Client: The target is a CAP domain-containing protein from Paenibacillus macquariensis: MNVQIHIGVKWRAYGENIAAGQTTPEEVTRVWMNSPGHRANILDPRFTDIGVGYVAGTATSQYRTYWTQLFIQKP

The starting nanobody, numbered sequentially along its chain, is: QVQLQESGGGLVQAGGSLRLSCAASGRTSGIVIMAWFRQTPGKEREFVAAILLSDGSTLYADSVKGRLTISRGNAKNTVSLQMNVLKPDDTAVYYCAAFRDTPETFRRYWGQGTQVTVSS

Computed backbone of the complex, before any changes:
């Protein structure tokens, strides 16, 4: 069985949520839960590992904040 | 560490009602979603209902809409699942889940489950 390698991690299934502009984790989670595609990742019981990312925007970026979640079902 | 304790499961006849409860303890700061899942032997856990603790908004699986209601309990980080017009297909172990969010982490925690059995 070929195991897919993404971001240096083996996985059977993979999901990703991204957002920009929110100021708190609570706000960004609310936005994702209001989106059918994004909430499907959060509510999927198959994912065993969840990584998060946050980057502050720069003076020239379109948004002040950038948020990510990475969902992985390990083999 | 978040610990979840379910209660209220049991045996009920078809058409009947049950109310499940779940309380979170431990590191509960940052819990943003509480939810119910269920599982029958040989199948994957399936989503039942979720509630966003900040504003009380809810989400349901299509199979339970109109029959099951998730709500926030009296205590912080407590939810309940009112289960009405129960069917034999609702028989499962019901698991409480909590999702804890910080800028650095997003973690899902499971309870140990409570059995609901609906007899025909």
């Amino acid at each position: 069985m070929n195991v897919q390698i993404h971001i240096g991690v083996k996985w059977r299934a993979y999901g990703e949520n991204i957002a920009a502009g929110q100021t708190t984790p609570e706000e960004v989670t609310r936005v994702w839960m209001n989106s059918p595609g994004h909430r499907a990742n959060i509510l999927d019981p198959r994912f065993t590992d969840i990584g998060v990312g946050y980057v502050a925007g720069t003076a020239t970026s379109q948004y002040r904040t950038y948020w990510t979640q990475l969902f992985i079902q390990k083999p | 560490q978040v610990q979840l304790q379910e209660s209220g499961g049991g045996l009920v006849q078809a058409g009947g009602s049950l109310r499940l409860s779940c309380a979170a303890s431990g590191r509960t700061s940052g819990i943003v979603i509480m939810a119910w899942f269920r599982q029958t032997p040989g199948k994957e856990r399936e989503f039942v209902a979720a509630i966003l603790l900040s504003d009380g908004s809810t989400l349901y699986a299509d199979s339970v809409k109109g029959r099951l209601t998730i709500s926030r309990g009296n205590a912080k980080n407590t939810v309940s699942l009112q289960m009405n017009v129960l069917k034999p297909d609702d028989t499962a172990v019901y698991y409480c889940a909590a999702f804890r969010d910080t800028p650095e982490t997003f973690r899902r925690y499971w309870g140990q489950g409570t059995q609901v059995t609906v007899s025909s």

Where is the site?

Consultant: It spans the target's helical residues from Pro25 to Leu43, nearby loops, and strand residues including Ile50 and Val52. Every structure and binding outcome here is computed, not measured.

Client: Better, worse or tie: what is the prediction for changing the binder's isoleucine 33 to tyrosine and serine 54 to lysine?

Consultant: Far worse. In CDR1, Ile33 rests against the target's Thr29 and Met33, while Ser54 in CDR2 grazes its Glu26 and Arg30. The variant has no reliable modelled pose, and either change could be responsible.

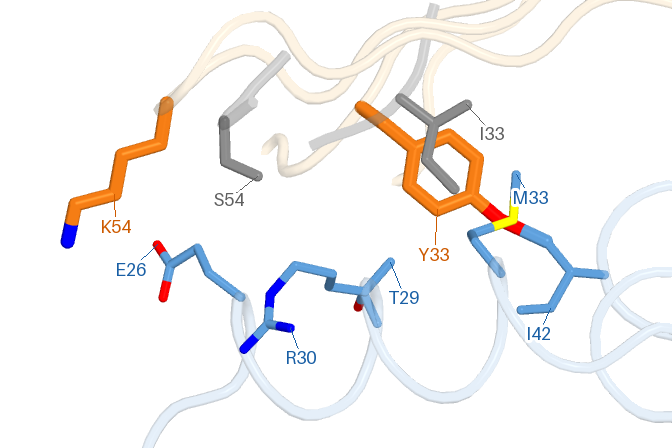
Isoleucine 33 to tyrosine and serine 54 to lysine, with old side chains gray, new ones orange, and target residues including Glu26, Thr29, Arg30 and Met33 blue. These views use one predicted model apiece and draw its polar contacts as dashes; only those that persist from model to model count as bonds in the text.

Client: True or false: serine 54 to threonine with phenylalanine 106 to tyrosine is predicted to outperform the running best.

Consultant: False, it falls far behind, with no dependable pose. Ser54 is peripheral, whereas Phe106 in CDR3 lies against the target's Ile42 and Ile50, making that change the likelier suspect.

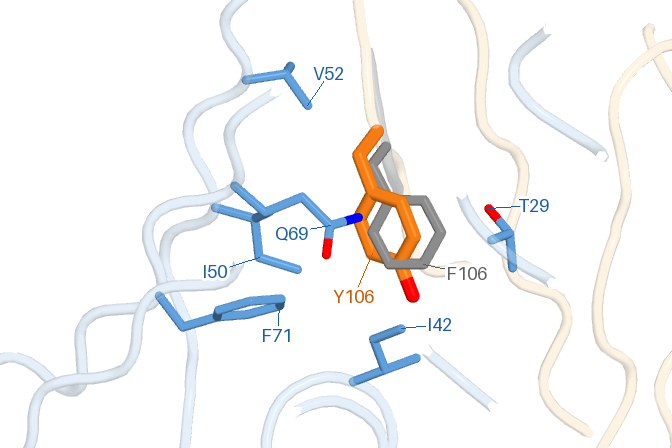
Phenylalanine 106 to tyrosine beside the target's Ile42 and Ile50.

Client: Will phenylalanine 106 to tyrosine alone strengthen predicted binding?

Consultant: No, it weakens it greatly, again leaving the pose uncertain. The added hydroxyl is enough, perhaps because it finds neither room nor a partner among those greasy side chains.

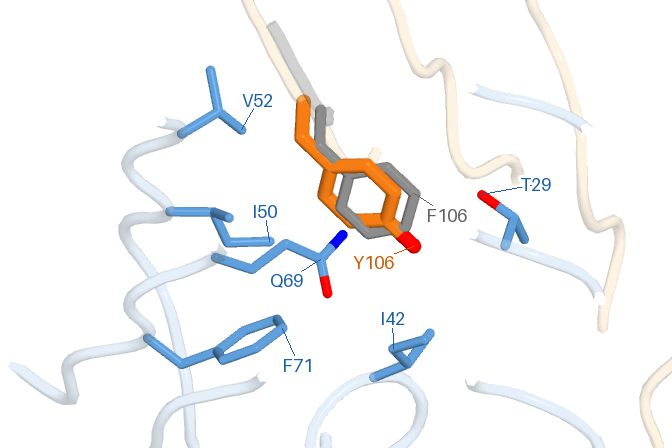
Phenylalanine 106 to tyrosine near the target's Ile42, Ile50 and Val52.

Client: How does the variant with leucine 59 to serine and arginine 108 to phenylalanine compare?

Consultant: It is predicted to bind far more weakly, without a trustworthy pose. Leu59 leans on the target's Arg39, and Arg108 hydrogen-bonds to the backbone of its Asp44 and Phe47. Serine is much shorter and phenylalanine's ring cannot donate such bonds, but their effects are inseparable here.

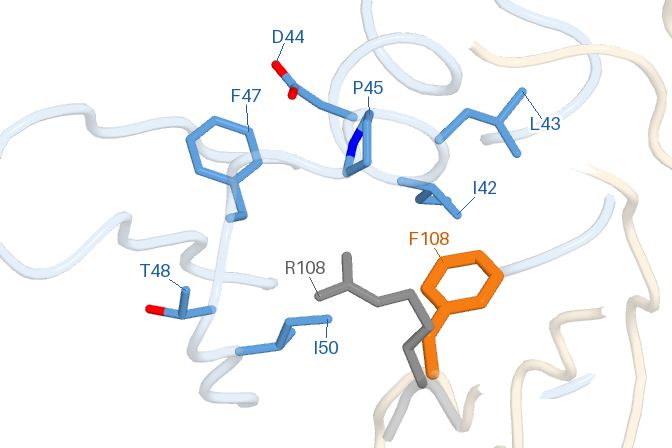
Arginine 108 to phenylalanine, overlaid on the earlier pose near the target's Asp44 and Phe47.

Client: Better, worse or tie for valine 32 to glutamine with arginine 107 to serine?

Consultant: Better, by prediction, so this becomes the running best. Val32 touches the target's Thr29, while the longer, polar Gln32 reaches Glu26. Position 107 makes no lasting contact either way, and neither change can take sole credit.

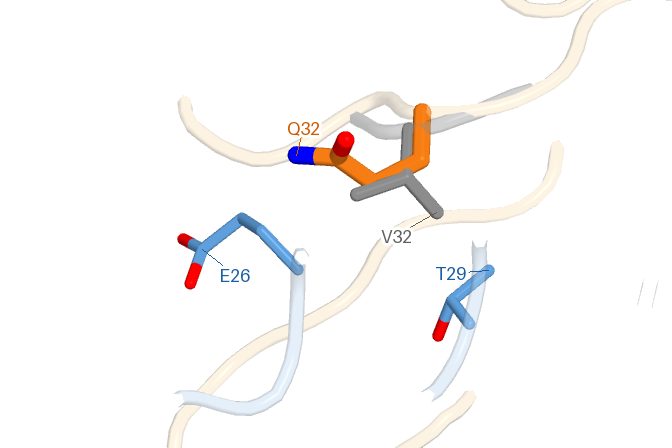
Valine 32 to glutamine beside the target's Glu26 and Thr29.

Client: True or false: phenylalanine 99 to valine would outperform the running best.

Consultant: False, it is expected to do far worse. This CDR3 ring covers the target's Ile42 and Leu43, and valine, apparently too short, holds neither. Contacts gained elsewhere do not compensate.

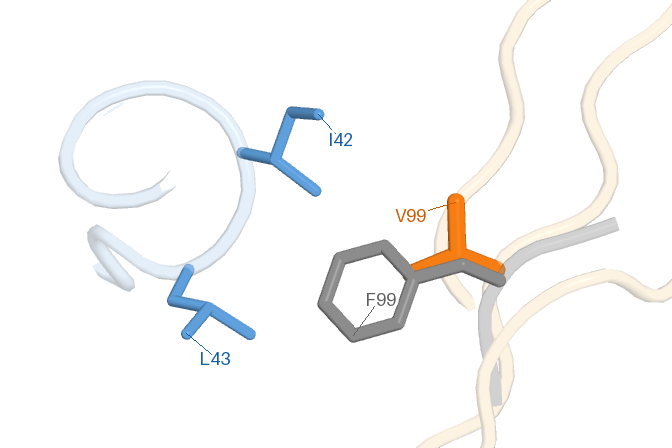
Phenylalanine 99 to valine beside the target's Ile42 and Leu43.

Client: Will threonine 105 to serine let the binder engage more strongly?

Consultant: No, about as strongly in the prediction. Both residues only brush the target's Val52, so the methyl group seems dispensable. The running best keeps Thr105.

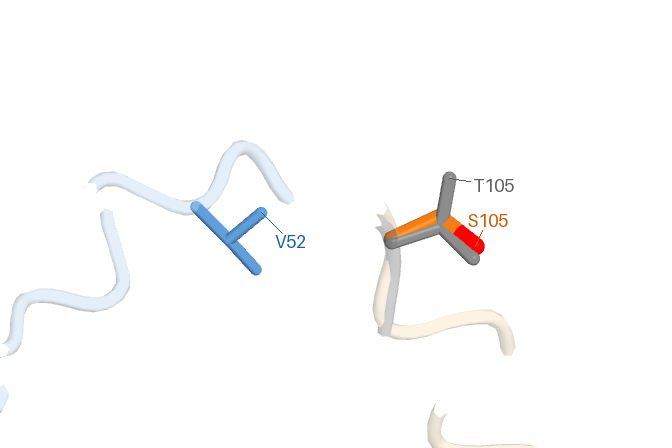
Threonine 105 to serine near the target's Val52.

Client: Describe how the proline 103 to tyrosine variant binds.

Consultant: More tightly, as modelled, and it is the new running best. Pro103 only skims the target's Pro25. Tyrosine settles against its Pro25, Tyr54 and Trp67 and hydrogen-bonds to its Thr23 backbone, so both ring and hydroxyl appear useful. The binder's Ser54 also meets the target's Glu26.

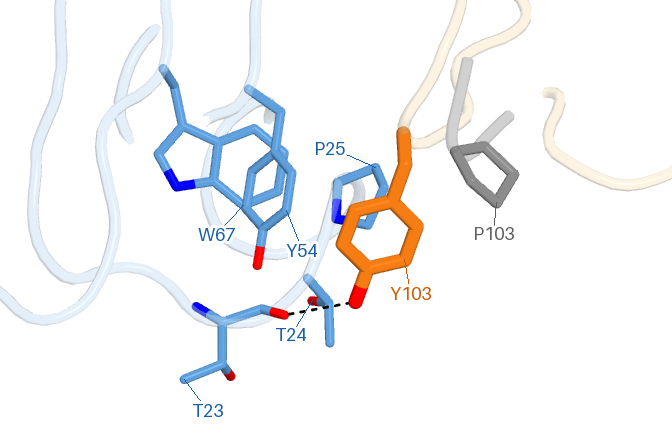
Proline 103 to tyrosine among the target's Thr23, Pro25, Tyr54 and Trp67.

Client: Better, worse or tie for phenylalanine 99 to leucine?

Consultant: The prediction is worse. Leucine keeps the target's Ile42 but loses Leu43, and the binder's Asp101 slips off the target's Pro25. Being hydrophobic seems insufficient without the ring's size and shape.

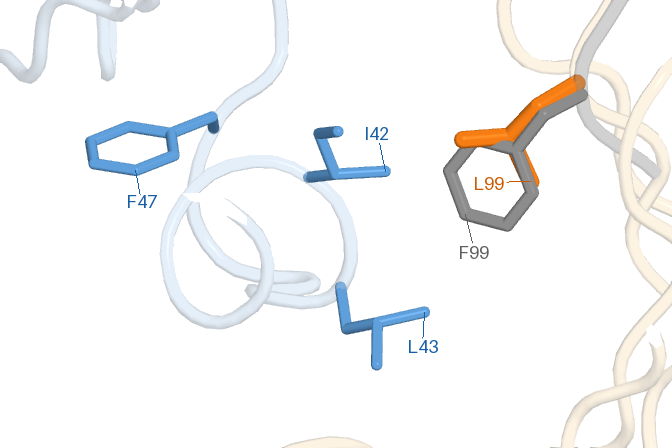
Phenylalanine 99 to leucine near the target's Ile42, Leu43 and Phe47.

Client: True or false: phenylalanine 99 to leucine plus tyrosine 103 to aspartate would beat the running best.

Consultant: False, it is predicted to trail badly. Leu99 again misses the target's Leu43, and Asp103 keeps only Trp67 of tyrosine's partners. The drop exceeds that for leucine alone, suggesting a short, charged residue suits this ring-lined patch poorly.

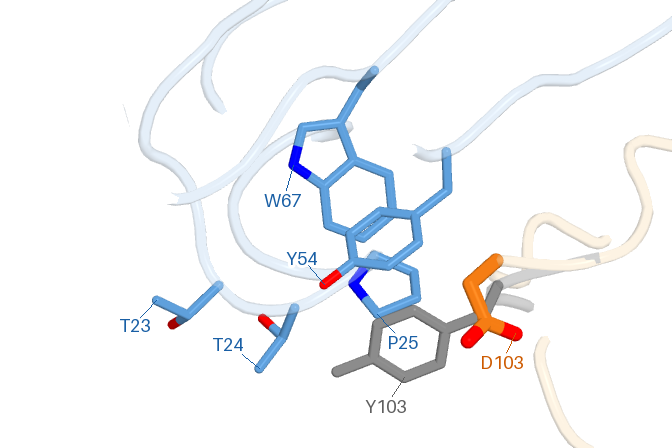
Tyrosine 103 to aspartate among the target's Thr23, Pro25, Tyr54 and Trp67.

Client: Will phenylalanine 106 to tyrosine strengthen binding in the current running best?

Consultant: No, predicted binding is weaker. Phe106 now touches the target's Ile42, Ile50 and Gln69. Tyrosine trades Ile42 for Val52, as though the hydroxyl displaces the ring.

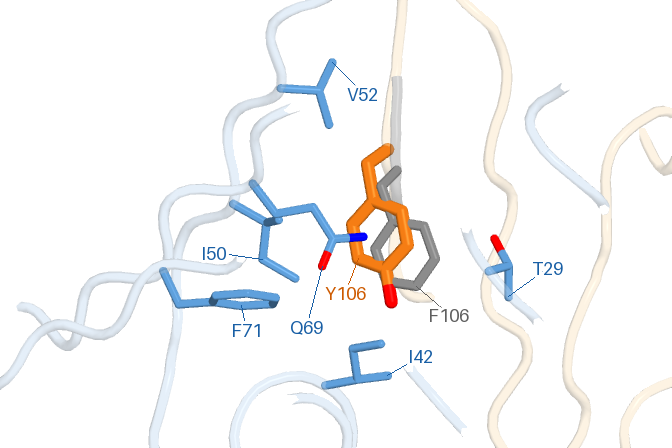
Phenylalanine 106 to tyrosine among the target's Ile42, Ile50, Val52 and Gln69.

Client: How does the phenylalanine 106 to lysine variant compare?

Consultant: Its computed binding is far weaker, and no convincing pose emerges. Lysine gives up the flat ring and would probably bring a charge into a largely nonpolar pocket.

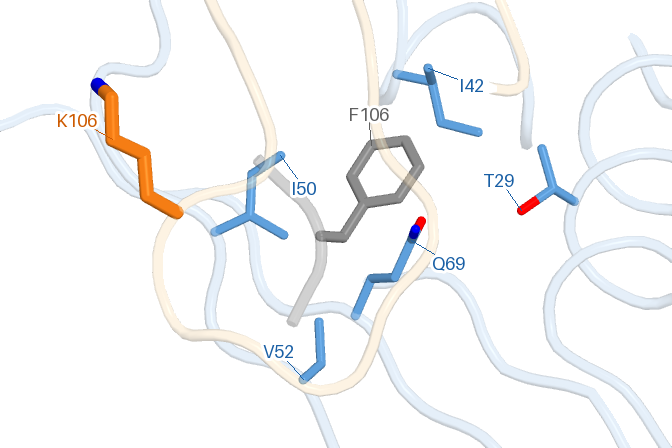
Phenylalanine 106 to lysine, overlaid on the earlier pose near the target's Ile42 and Ile50.

Client: Better, worse or tie for aspartate 55 to asparagine with phenylalanine 106 to tryptophan?

Consultant: Worse, as predicted binding goes. Position 55 in CDR2 grazes the target's Arg30 either way. Tryptophan retains the target's Ile42 and Ile50 but swaps Gln69 for Val52. Its bulk or the lost negative charge could be the cause.

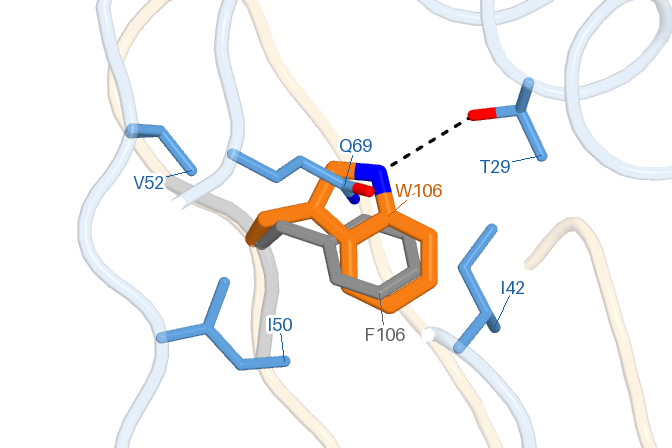
Phenylalanine 106 to tryptophan among the target's Ile42, Ile50, Val52 and Gln69.

Client: True or false: aspartate 101 to leucine with glutamate 104 to tyrosine would outperform the running best.

Consultant: True in the prediction, and both are carried forward. Leu101 gives up aspartate's hydrogen bond to the target's Thr29, keeps Pro25 and adds Val52, while position 104 still only brushes Val52. The binder's Asp55 also gains a salt bridge with the target's Arg30. Nonpolar contact at 101 plausibly helps, but neither change is isolated.

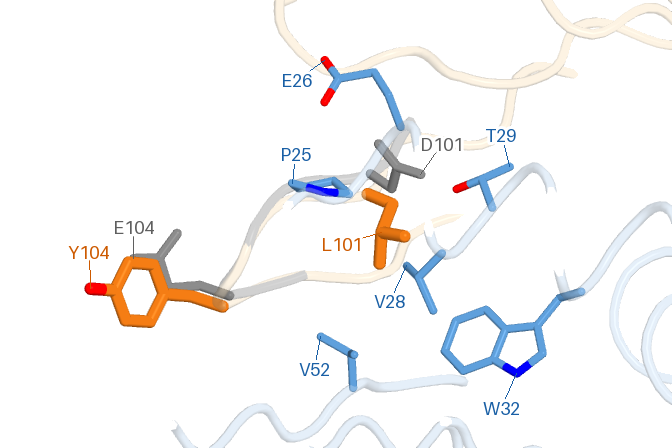
Aspartate 101 to leucine and glutamate 104 to tyrosine near the target's Pro25, Thr29 and Val52.

Client: Will threonine 102 to serine with phenylalanine 106 to tyrosine improve engagement?

Consultant: No, it is expected to be far weaker. Position 102 remains marginal to the interface, while Tyr106 loses the target's Ile42, Gly51 and Gln69. The earlier variants point to tyrosine, though serine may contribute.

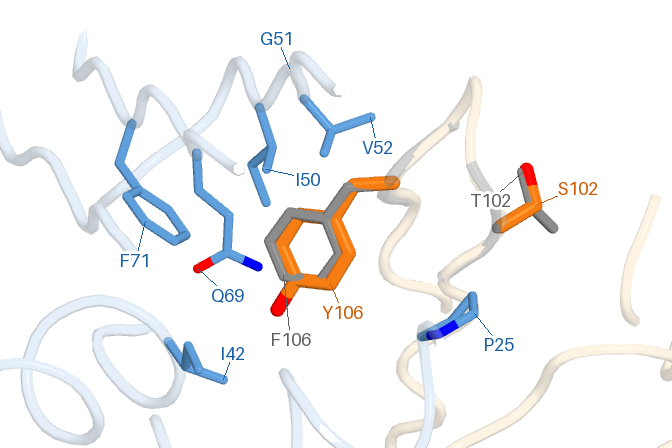
Phenylalanine 106 to tyrosine and threonine 102 to serine near the target's Pro25, Ile42, Ile50 and Val52.

Client: Describe how the serine 54 to alanine variant binds.

Consultant: About as the running best does, by prediction, so serine stays. Serine skims the target's Arg30 and alanine its Glu26, suggesting the hydroxyl contributes little.

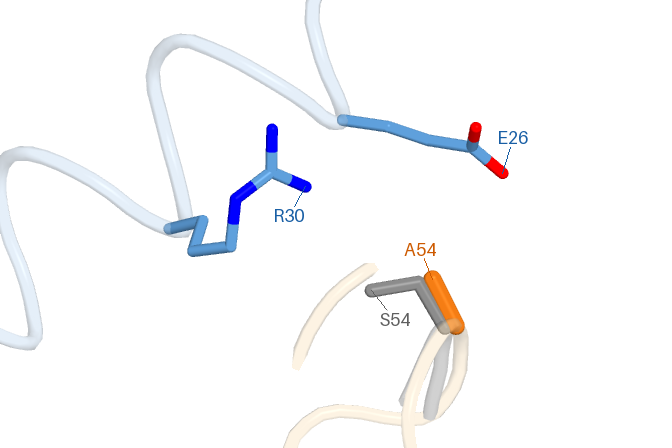
Serine 54 to alanine near the target's Glu26 and Arg30.

Client: Better, worse or tie for glutamine 32 to valine?

Consultant: A predicted tie, and glutamine stays. Valine keeps the target's Thr29 but loses Glu26, and the binder's Phe99 loses the target's Leu43. Neither contact seems essential in this design.

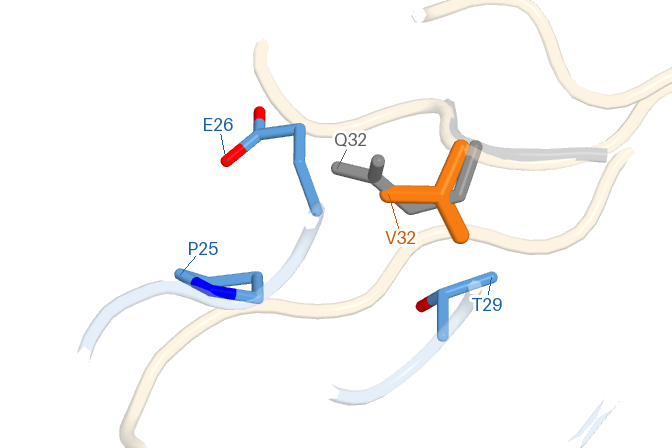
Glutamine 32 to valine near the target's Pro25, Glu26 and Thr29.

Client: Which design is best overall?

Consultant: The one carrying Gln32, Leu101, Tyr103, Tyr104 and Ser107. It is predicted to bind far better than the start, with a confidently modelled interface: QVQLQESGGGLVQAGGSLRLSCAASGRTSGIQIMAWFRQTPGKEREFVAAILLSDGSTLYADSVKGRLTISRGNAKNTVSLQMNVLKPDDTAVYYCAAFRLTYYTFSRYWGQGTQVTVSS

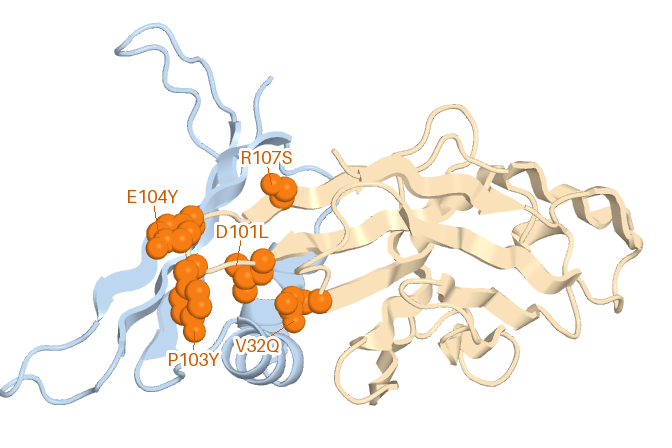
The final complex, with the target pale blue, the binder pale orange, and side chains that differ from the start as orange spheres.

Client: What does this target want from a binder?

Consultant: The predictions favor three CDR3 rings: Phe99 over the target's Ile42 and Leu43, Phe106 among its Ile42, Ile50, Val52 and Phe71, and Tyr103 against its Pro25, Tyr54 and Trp67, with a hydrogen bond to the Thr23 backbone. Leu101 and Tyr104 are favored as a pair.

The binder's Ile33, Leu59 and Arg108 look worth keeping, though each is changed only alongside another residue. Small swaps at 54 and 105 are tolerated, as is valine or glutamine at 32. The predictions disfavor smaller aliphatic residues at 99, aspartate at 103, and tyrosine, lysine or possibly tryptophan at 106.